The target is a CoA-binding protein from the Terrabacteria group, and the sequence shown may be only one domain of it. Proteins of this kind bind coenzyme A, a common carrier of acyl groups.

Target: MANAIAVIGASSNPRKYGNIALKAWRETPWTVYAVNPREDEIEGTPAYDSVLDIPGEVDFATLYVPPRVGFEVADEVIEKGVGAVYLNPGTESPELRRKLEDAGIEVIEACSIIASRQFR

The site mixes greasy and acidic surface. Strand residues F60, A84, Y86 and I108 form a nonpolar patch, with W30 and F119 nearby. Around them sit the acids E57, D59, E101 and E106, and the loops at G81, G83 and G104 offer exposed backbone.

The binder is a nanobody of 117 residues, numbered sequentially along the chain. Every structure here is a model, and each outcome rests on computed predictions about the interface, not on measured affinity.

Starting binder: QVQLVESGGGLVQAGDSLRLSCAASGRTNGILYVGWFRQAPGKERERVASINILEFKTDYADSVKGRFTISRDNAKRTLYLQMNTLKPEDTAVYYCAARRGLGDLYWGQGTQVTVSS

The predicted pose of the binder on its target:
């Protein structure tokens, strides 16, 4: 029903942006999925090993991972078929942007925590 | 991949209202831009109203501001255009459009709106 976003690099650590982003997007009407292969549960909800393990459709993703991890998961993001990706500060690189755009994905190089405020 | 089907067009008199609907089906995830366009005979297709979901931004052509309202029901994957205070100048084929990611716009087949004096 609502638009859906995957937080790739979600975290149980409240000092990490992946935790702050998960909480910020949950204040919106959007469906929010947590992705982190090292955790089973984050903030009371399941954490998926991959965006591909999410059982529903996903409209876009926000990445809170180092650039090399972002490049590693890019194929999964492309396969899931999201329409847009936020590349947060510290995640972006020209190579990652090009890879996603070549696959037809819109790339937003911006902080998705700030962007979430538009949907509250 | 995405099919768009418009409905609700017809023949009306100046001053009347119409509501157009556009149903989206197929691969609809990742559609983050939707809009209504129109094309009058002998003229280029022009944007009437649009929603950019990522920017939370709704835009209208100057000629329809205050009279037309775009809205959507995301649960039904349906886009609407409420057209009030219709004028003969609004006569056109109205098209629904959607964009998935960076791709080109998907288009519906169009629905005719005719406004008589």
């Amino acid at each position: 029903m609502a638009n859906a976003i995957a937080v790739i690099g979600a975290s149980s650590n409240p000092r990490k942006y992946g935790n702050i982003a998960l909480k910020a997007w949950r204040e919106t009407p959007w469906t929010v999925y947590a992705v982190n292969p090292r955790e089973d549960e984050i903030e009371g909800t399941p954490a998926y090993d991959s965006v591909l393990d999410i059982p529903g459709e996903v409209d876009f993703a926000t990445l809170y991972v180092p650039p090399r991890v972002g490049f590693e998961v890019a194929d999964e993001v492309i396969e899931k078929g999201v329409g847009a990706v936020y590349l947060n500060p510290g995640t972006e690189s020209p190579e990652l942007r090009r890879k996603l755009e070549d696959a037809g994905i819109e790339v937003i190089e911006a902080c998705s925590i700030i962007a979430s405020r538009q949907f509250r | 991949q995405v099919q768009l089907v418009e409905s609700g067009g017809g023949l009306v008199q100046a001053g009347d209202s119409l509501r157009l609907s556009c149903a989206a089906s197929g691969r609809t995830n990742g559609i983050l831009y939707v809009g209504w366009f129109r094309q009058a005979p002998g003229k280029e297709r022009e944007r009437v109203a649009s929603i950019n979901i990522l920017e939370f931004k709704t835009d209208y052509a100057d000629s329809v501001k205050g009279r037309f309202t775009i809205s959507r029901d995301n649960a039904k994957r349906t886009l609407y255009l409420q057209m009030n205070t219709l004028k003969p100048e609004d006569t056109a084929v109205y098209y629904c459009a959607a964009r998935r990611g960076l791709g080109d716009l998907y288009w519906g087949q169009g629905t005719q709106v005719t406004v008589s004096s």

In this first parent, CDR1 of the binder lies along E57, D59, F60 and A84 of the target. In CDR2, L54 touches F60 and F56 touches F119. In CDR3, R99 forms a salt bridge with E106, R100 hydrogen-bonds to the backbone of G81, and L102 sits among E101, G104, I105 and E106. Each round mutates the current parent, and a variant replaces it only if its predicted binding is stronger.

The first round makes one mutation in CDR3, R100→L. The variant is a poorer predicted binder, so the parent stays. The R100 side chain hydrogen-bonds to the backbone of target G81, while L100 makes no lasting contact with the target. Leucine has no polar group to replace that bond, which probably accounts for the loss. New hydrogen bonds from T28 to E57 and from N29 to the backbone of K80 do not make up for it.

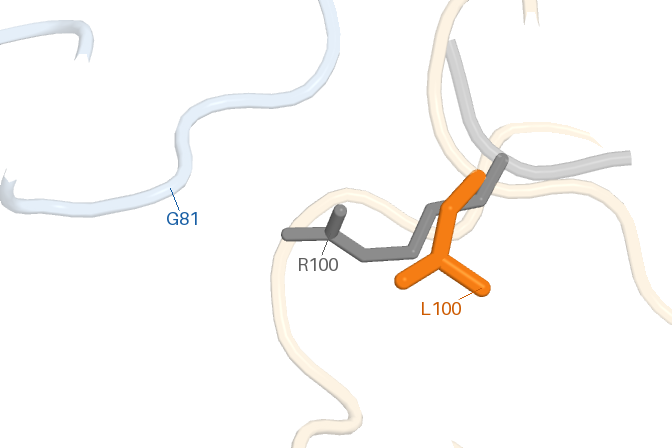
R100→L in close-up, with the old side chain in gray, the new one in orange and target residue G81 in blue. These views use one predicted model apiece and draw its polar contacts as dashes; the text counts only contacts that most of the models share.

The next round moves to the start of CDR1 with R27→F. Predicted binding is essentially unchanged, and the parent is kept. R27 only grazes target G81, whereas F27 rests against it. Elsewhere T28 gains a hydrogen bond to E57, but the R99 salt bridge with E106 and the R100 bond to G81 both disappear from the model. The gains and losses may simply offset each other.

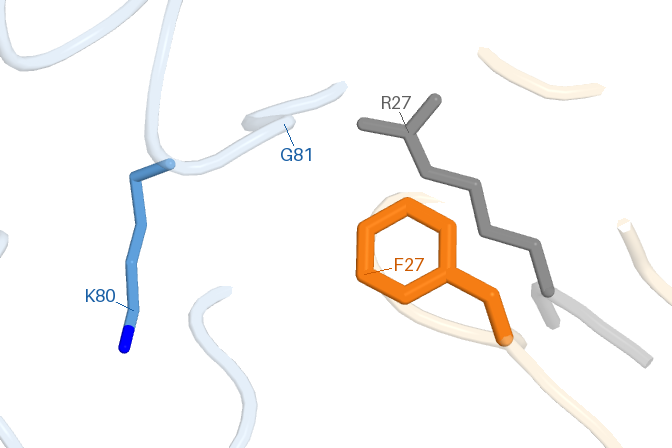
R27→F in close-up, with target residues K80 and G81.

Now G30→E, also in CDR1. Predicted affinity falls sharply, and the parent stands. G30 uses its own backbone to hydrogen-bond to D59 of the target. With E30, the model no longer settles on a trustworthy placement, so no new contacts can be read. A likely reason is size: glycine has no side chain, and glutamate brings a long one into a close-fitting spot.

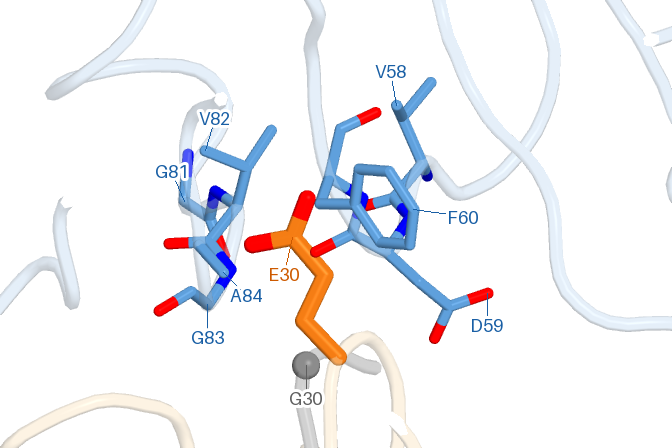
G30→E laid onto the earlier design's pose, with target residues V58, D59, F60, G81, V82, G83 and A84.

This round pairs Y33→V in CDR1 with F56→G in CDR2. The double mutant is a better predicted binder and becomes the new parent. Position 33 has no lasting target contact before or after. F56 rests on F119, and G56 does little more than brush Q118, so a visible contact is lost. In exchange, N29 now also touches D59, and the backbone of L54 hydrogen-bonds to Q118. Removing the bulky ring may let CDR2 sit closer, but the two mutations were not separated.

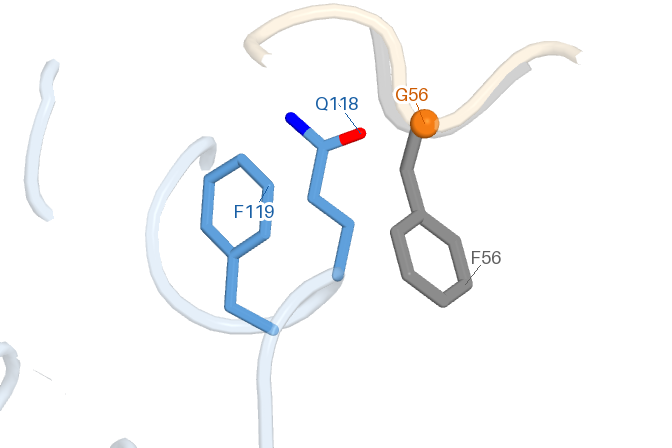
F56→G in close-up, with target residues Q118 and F119.

On the new parent, R100→S and L102→E are made together in CDR3. The modelled interface deteriorates badly, and the parent remains. Before the change, R100 holds the backbone of G81, while L102 touches E101, G104, I105 and E106 and pairs backbone to backbone with G104. Neither S100 nor E102 has a dependable position in the model. E102 would put a negative charge beside E101 and E106, so repulsion is a plausible cause, though this pair cannot show which mutation matters.

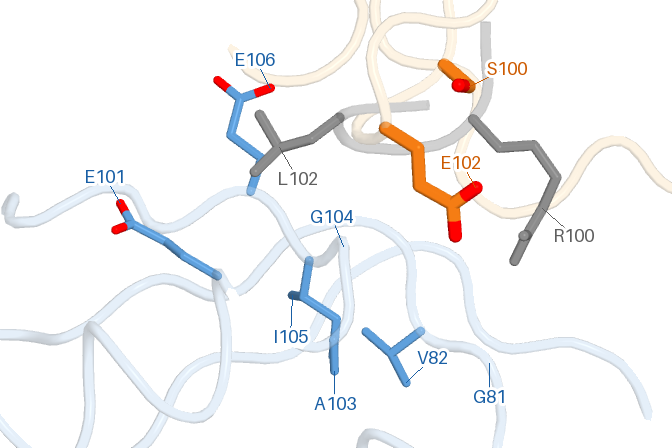
R100→S and L102→E in close-up, with target residues G81, V82, E101, A103, G104, I105 and E106.

Attention returns to CDR2 with I53→V plus G56→T. Predicted binding is much weaker, and the parent holds. I53 lies at the edge of N3, W30 and F119; the shorter V53 reaches only F119, and lightly. T56, by contrast, gains a hydrogen bond to Q118 and rests on both Q118 and F119. On paper that looks like an improvement at position 56, so the listed contacts do not explain so large a drop.

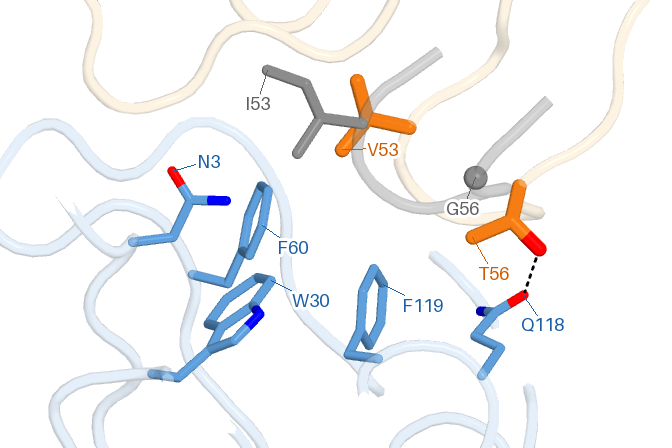
I53→V and G56→T in close-up, with target residues N3, W30, F60, Q118 and F119.

L102→Y is tried alone. It makes a poorer predicted binder, and the parent is unchanged. Y102 keeps the backbone pairing with G104, still touches E101, G104 and E106, and even adds a hydrogen bond to E101. What it lacks is L102's contact with I105. The larger, more polar side chain may fit this pocket less well than leucine does.

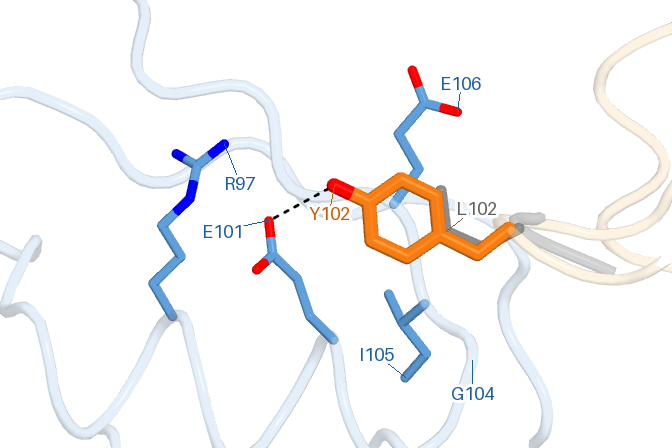
L102→Y in close-up, with target residues R97, E101, G104, I105 and E106.

Two loops change at once here: L54→P in CDR2 and L102→F in CDR3. Predicted affinity drops heavily, and the parent carries on. In the parent, L54 is buried against W30, F60 and I108, with its backbone bonded to Q118, while L102 fills its usual place near I105. Neither replacement is placed reliably. Proline lacks the backbone NH of other residues and stiffens the chain, which could disturb CDR2, but F102 may share the blame.

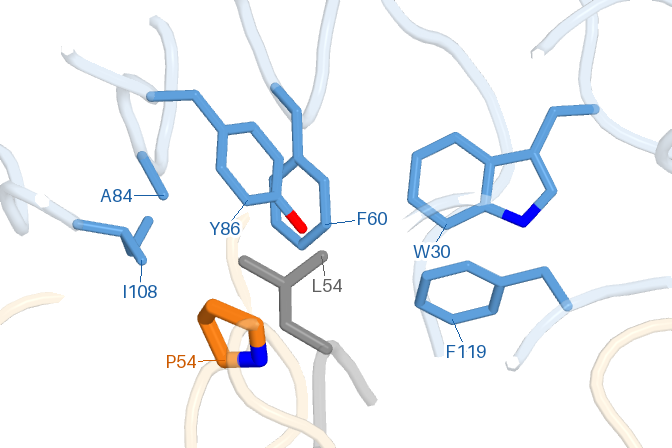
L54→P in close-up, with target residues W30, F60, A84, Y86, I108 and F119.

L102→E now comes back without a partner. The result is again a far poorer predicted binder, and the parent stays. This separates one half of the earlier CDR3 pair: E102 is enough by itself to cause a large predicted loss, whatever S100 adds. The inference is the same, that an acid is badly suited to a spot bordered by E101 and E106. Leucine offers nonpolar contact there and no charge.

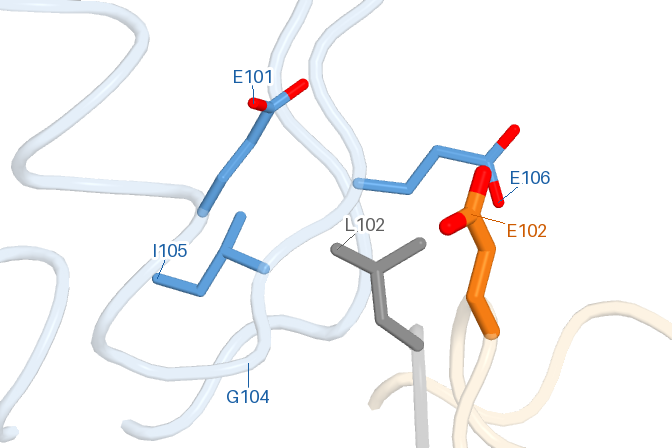
L102→E laid onto the earlier design's pose, with target residues E101, G104, I105 and E106.

L54→P also reappears, this time with R100→H. Predicted binding is greatly reduced, and the parent survives. Both new residues lack a dependable placement, so L54's contacts with W30, F60 and I108 and R100's bond to the G81 backbone can no longer be counted on. P54 has now been present in two large losses with different partners. That makes it a suspect, although it has never been tested alone.

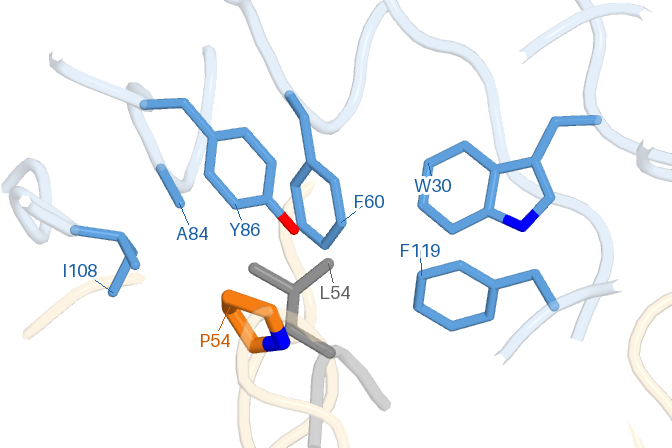
L54→P in close-up, with target residues W30, F60, A84, Y86, I108 and F119.

In CDR3, R100→L is combined with G101→N. The modelled interface worsens severely, and the parent is retained. L100 again gives up the polar side chain that reaches the G81 backbone. G101 lies lightly against G83, G104 and E106, and asparagine adds a side chain where there was none. That extra bulk may explain why the drop is larger than for R100→L alone, but the earlier test used a different parent.

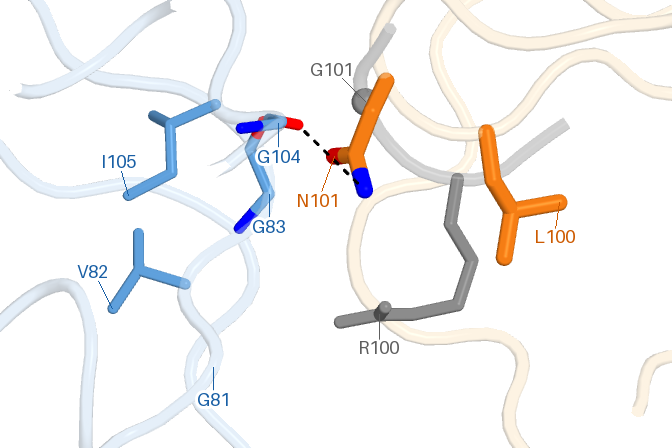
R100→L and G101→N in close-up, with target residues G81, V82, G83, G104 and I105.

The next pair falls in CDR1: N29→D and L32→F. It is a much poorer predicted binder, and the parent does not change. N29 touches E57 and D59 and hydrogen-bonds to the backbones of V58 and G81; L32 leans on E106. Both contacts become unreadable in the variant. D29 would place a negative charge next to two acids, so repulsion is a reasonable guess, with F32's part unresolved.

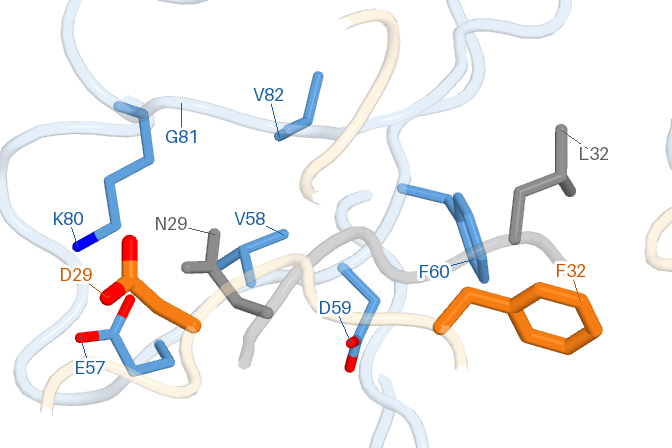
N29→D and L32→F laid onto the earlier design's pose, with target residues E57, V58, D59, F60, K80, G81 and V82.

G30→K puts the opposite charge where glutamate was tried. Predicted binding again becomes far weaker, and the parent stands. A positive charge near E57 and D59 might have been expected to help, yet K30 finds no trustworthy position. Since acid and base fare alike, size looks like a better explanation than charge: this spot seems to need glycine's lack of a side chain.

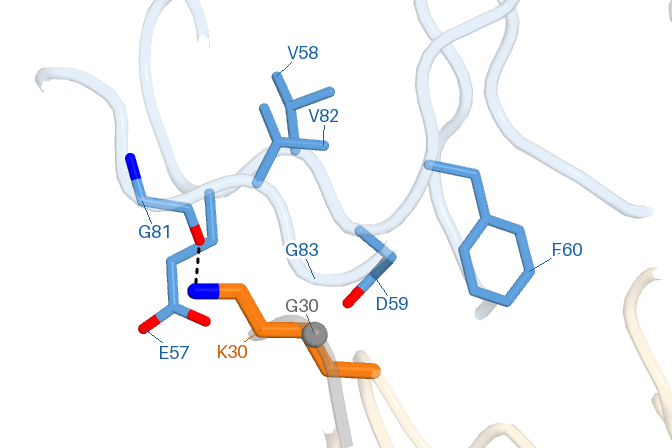
G30→K in close-up, with target residues E57, V58, D59, F60, G81, V82 and G83.

N29→P in CDR1 is joined by R100→K in CDR3. The pair gives a better predicted binder and takes over as the parent. P29 keeps only the contact with E57 and loses N29's hydrogen bonds to V58 and G81. K100 still bonds to the backbone of G81 and now touches G83 too. Meanwhile R27 forms salt bridges with E57 and D59, and N52 hydrogen-bonds to E106. Those new charge pairings probably help, but the pair does not reveal which mutation brings them.

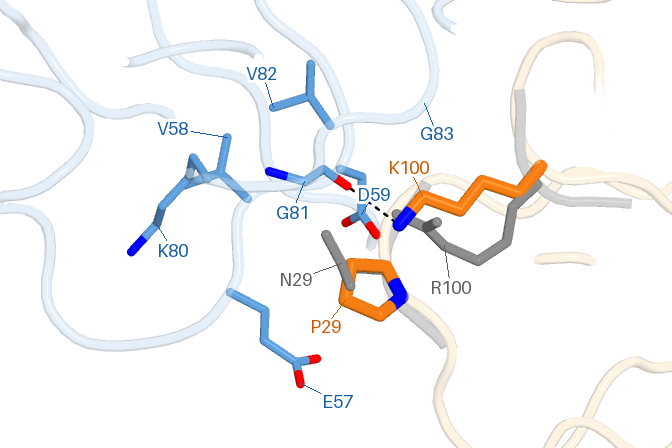
N29→P and R100→K in close-up, with target residues E57, V58, D59, K80, G81, V82 and G83.

One of those positions is now changed alone, P29→V. Predicted affinity falls, and the parent is kept. V29 actually touches more of the target than P29 does, reaching D59 as well as E57, and L32 gains contacts with A84 and E106. But both R27 salt bridges vanish. Their loss is the likeliest reason, and it suggests that residue 29 matters partly through its effect on R27.

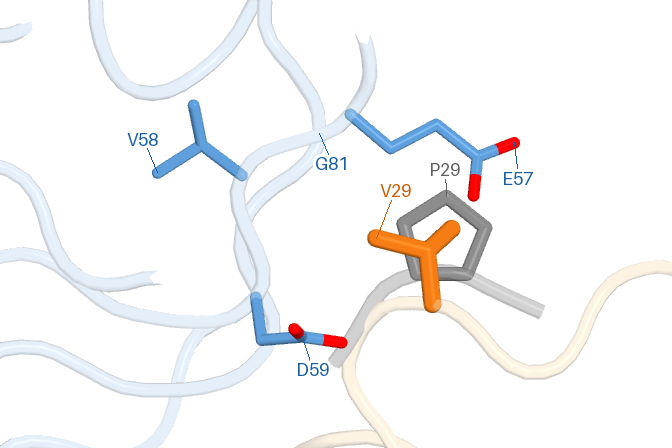
P29→V in close-up, with target residues E57, V58, D59 and G81.

G56→R in CDR2 and G101→D in CDR3 are tested together. The variant is a far poorer predicted binder, and the parent remains. Both glycines make only light contact, G56 with Q118 and G101 with G83, G104 and E106, and neither replacement is placed with any certainty. Each mutation adds a sizeable side chain where there was none, so crowding may be to blame, at one site or both.

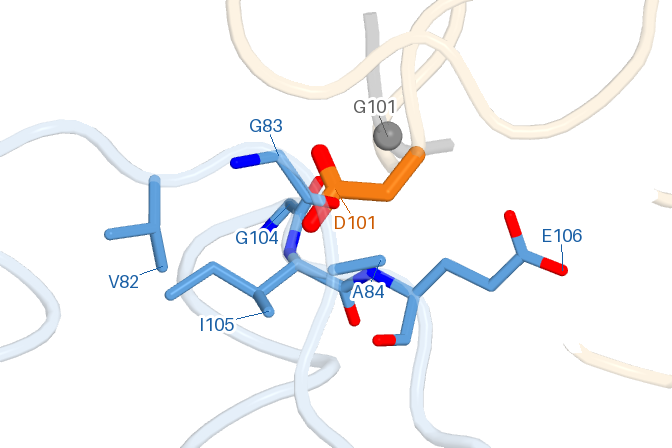
G101→D laid onto the earlier design's pose, with target residues V82, G83, A84, G104, I105 and E106.

L32→N exchanges a greasy CDR1 side chain for a polar one. Predicted binding is stronger, and this variant becomes the parent. L32 touches only F60; N32 touches F60 and A84 and also hydrogen-bonds to E106. That polar link to an acid is the probable gain. I53 and L54 also pick up contact with W30, and L54 with A84, while R72 loses its bonds to Q118.

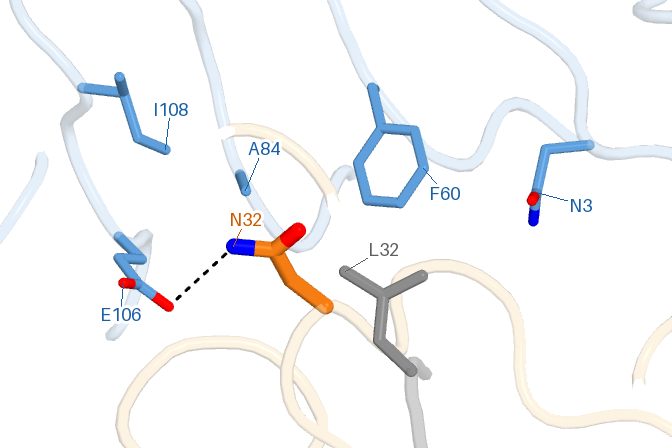
L32→N in close-up, with target residues N3, F60, A84, E106 and I108.

D104→P is made near the end of CDR3. It leaves predicted binding about where it was, so the parent stays. Neither D104 nor P104 has a lasting contact with the target, which fits the flat result. A new hydrogen bond from R77 to N3 makes no clear difference.

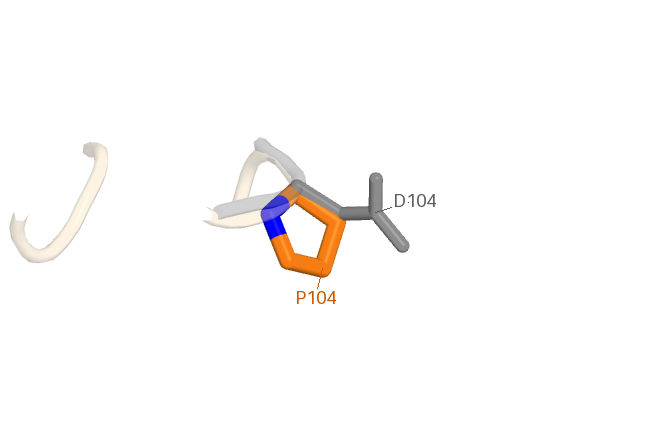
D104→P in close-up, where no target residue is close enough to be drawn.

The last parent is therefore the best design of the series. It carries N29→P, L32→N, Y33→V, F56→G and R100→K, and it is a far better predicted binder than the starting nanobody.

Final binder: QVQLVESGGGLVQAGDSLRLSCAASGRTPGINVVGWFRQAPGKERERVASINILEGKTDYADSVKGRFTISRDNAKRTLYLQMNTLKPEDTAVYYCAARKGLGDLYWGQGTQVTVSS

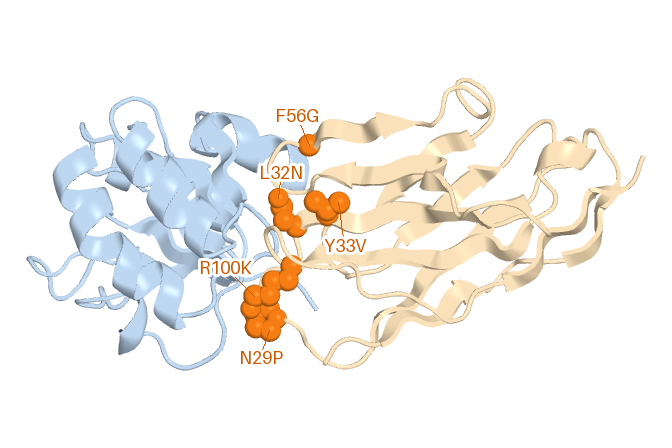
The whole final complex, with the target in pale blue, the binder in pale orange and the side chains that differ from the start as orange spheres.

What the predictions favor is a binder that matches both halves of this site. For the greasy half, L54 is the central residue, lying against W30, F60, A84, Y86 and I108, with I53 beside it on W30 and F119. Keep 54 nonpolar and treat proline there with suspicion. L102 belongs among E101, G104, I105 and E106: tyrosine is worse, and glutamate much worse even alone.

For the acidic half, the binder needs positive or polar side chains. R27 pairs with E57, R77 with D59 and R99 with E106, while N32 and N52 hydrogen-bond to E106. Position 100 needs a side chain that can reach the G81 backbone; arginine and lysine both do, and leucine alone is worse. Proline at 29 is favored over valine, apparently because it goes with the R27 salt bridge.

Space matters as much as charge. G30 should stay glycine, since both glutamate and lysine fail badly in the predictions. Glycine also looks safest at 56 and 101, though every mutation there came with a partner. Above all, avoid new acids facing E57, D59, E101 or E106.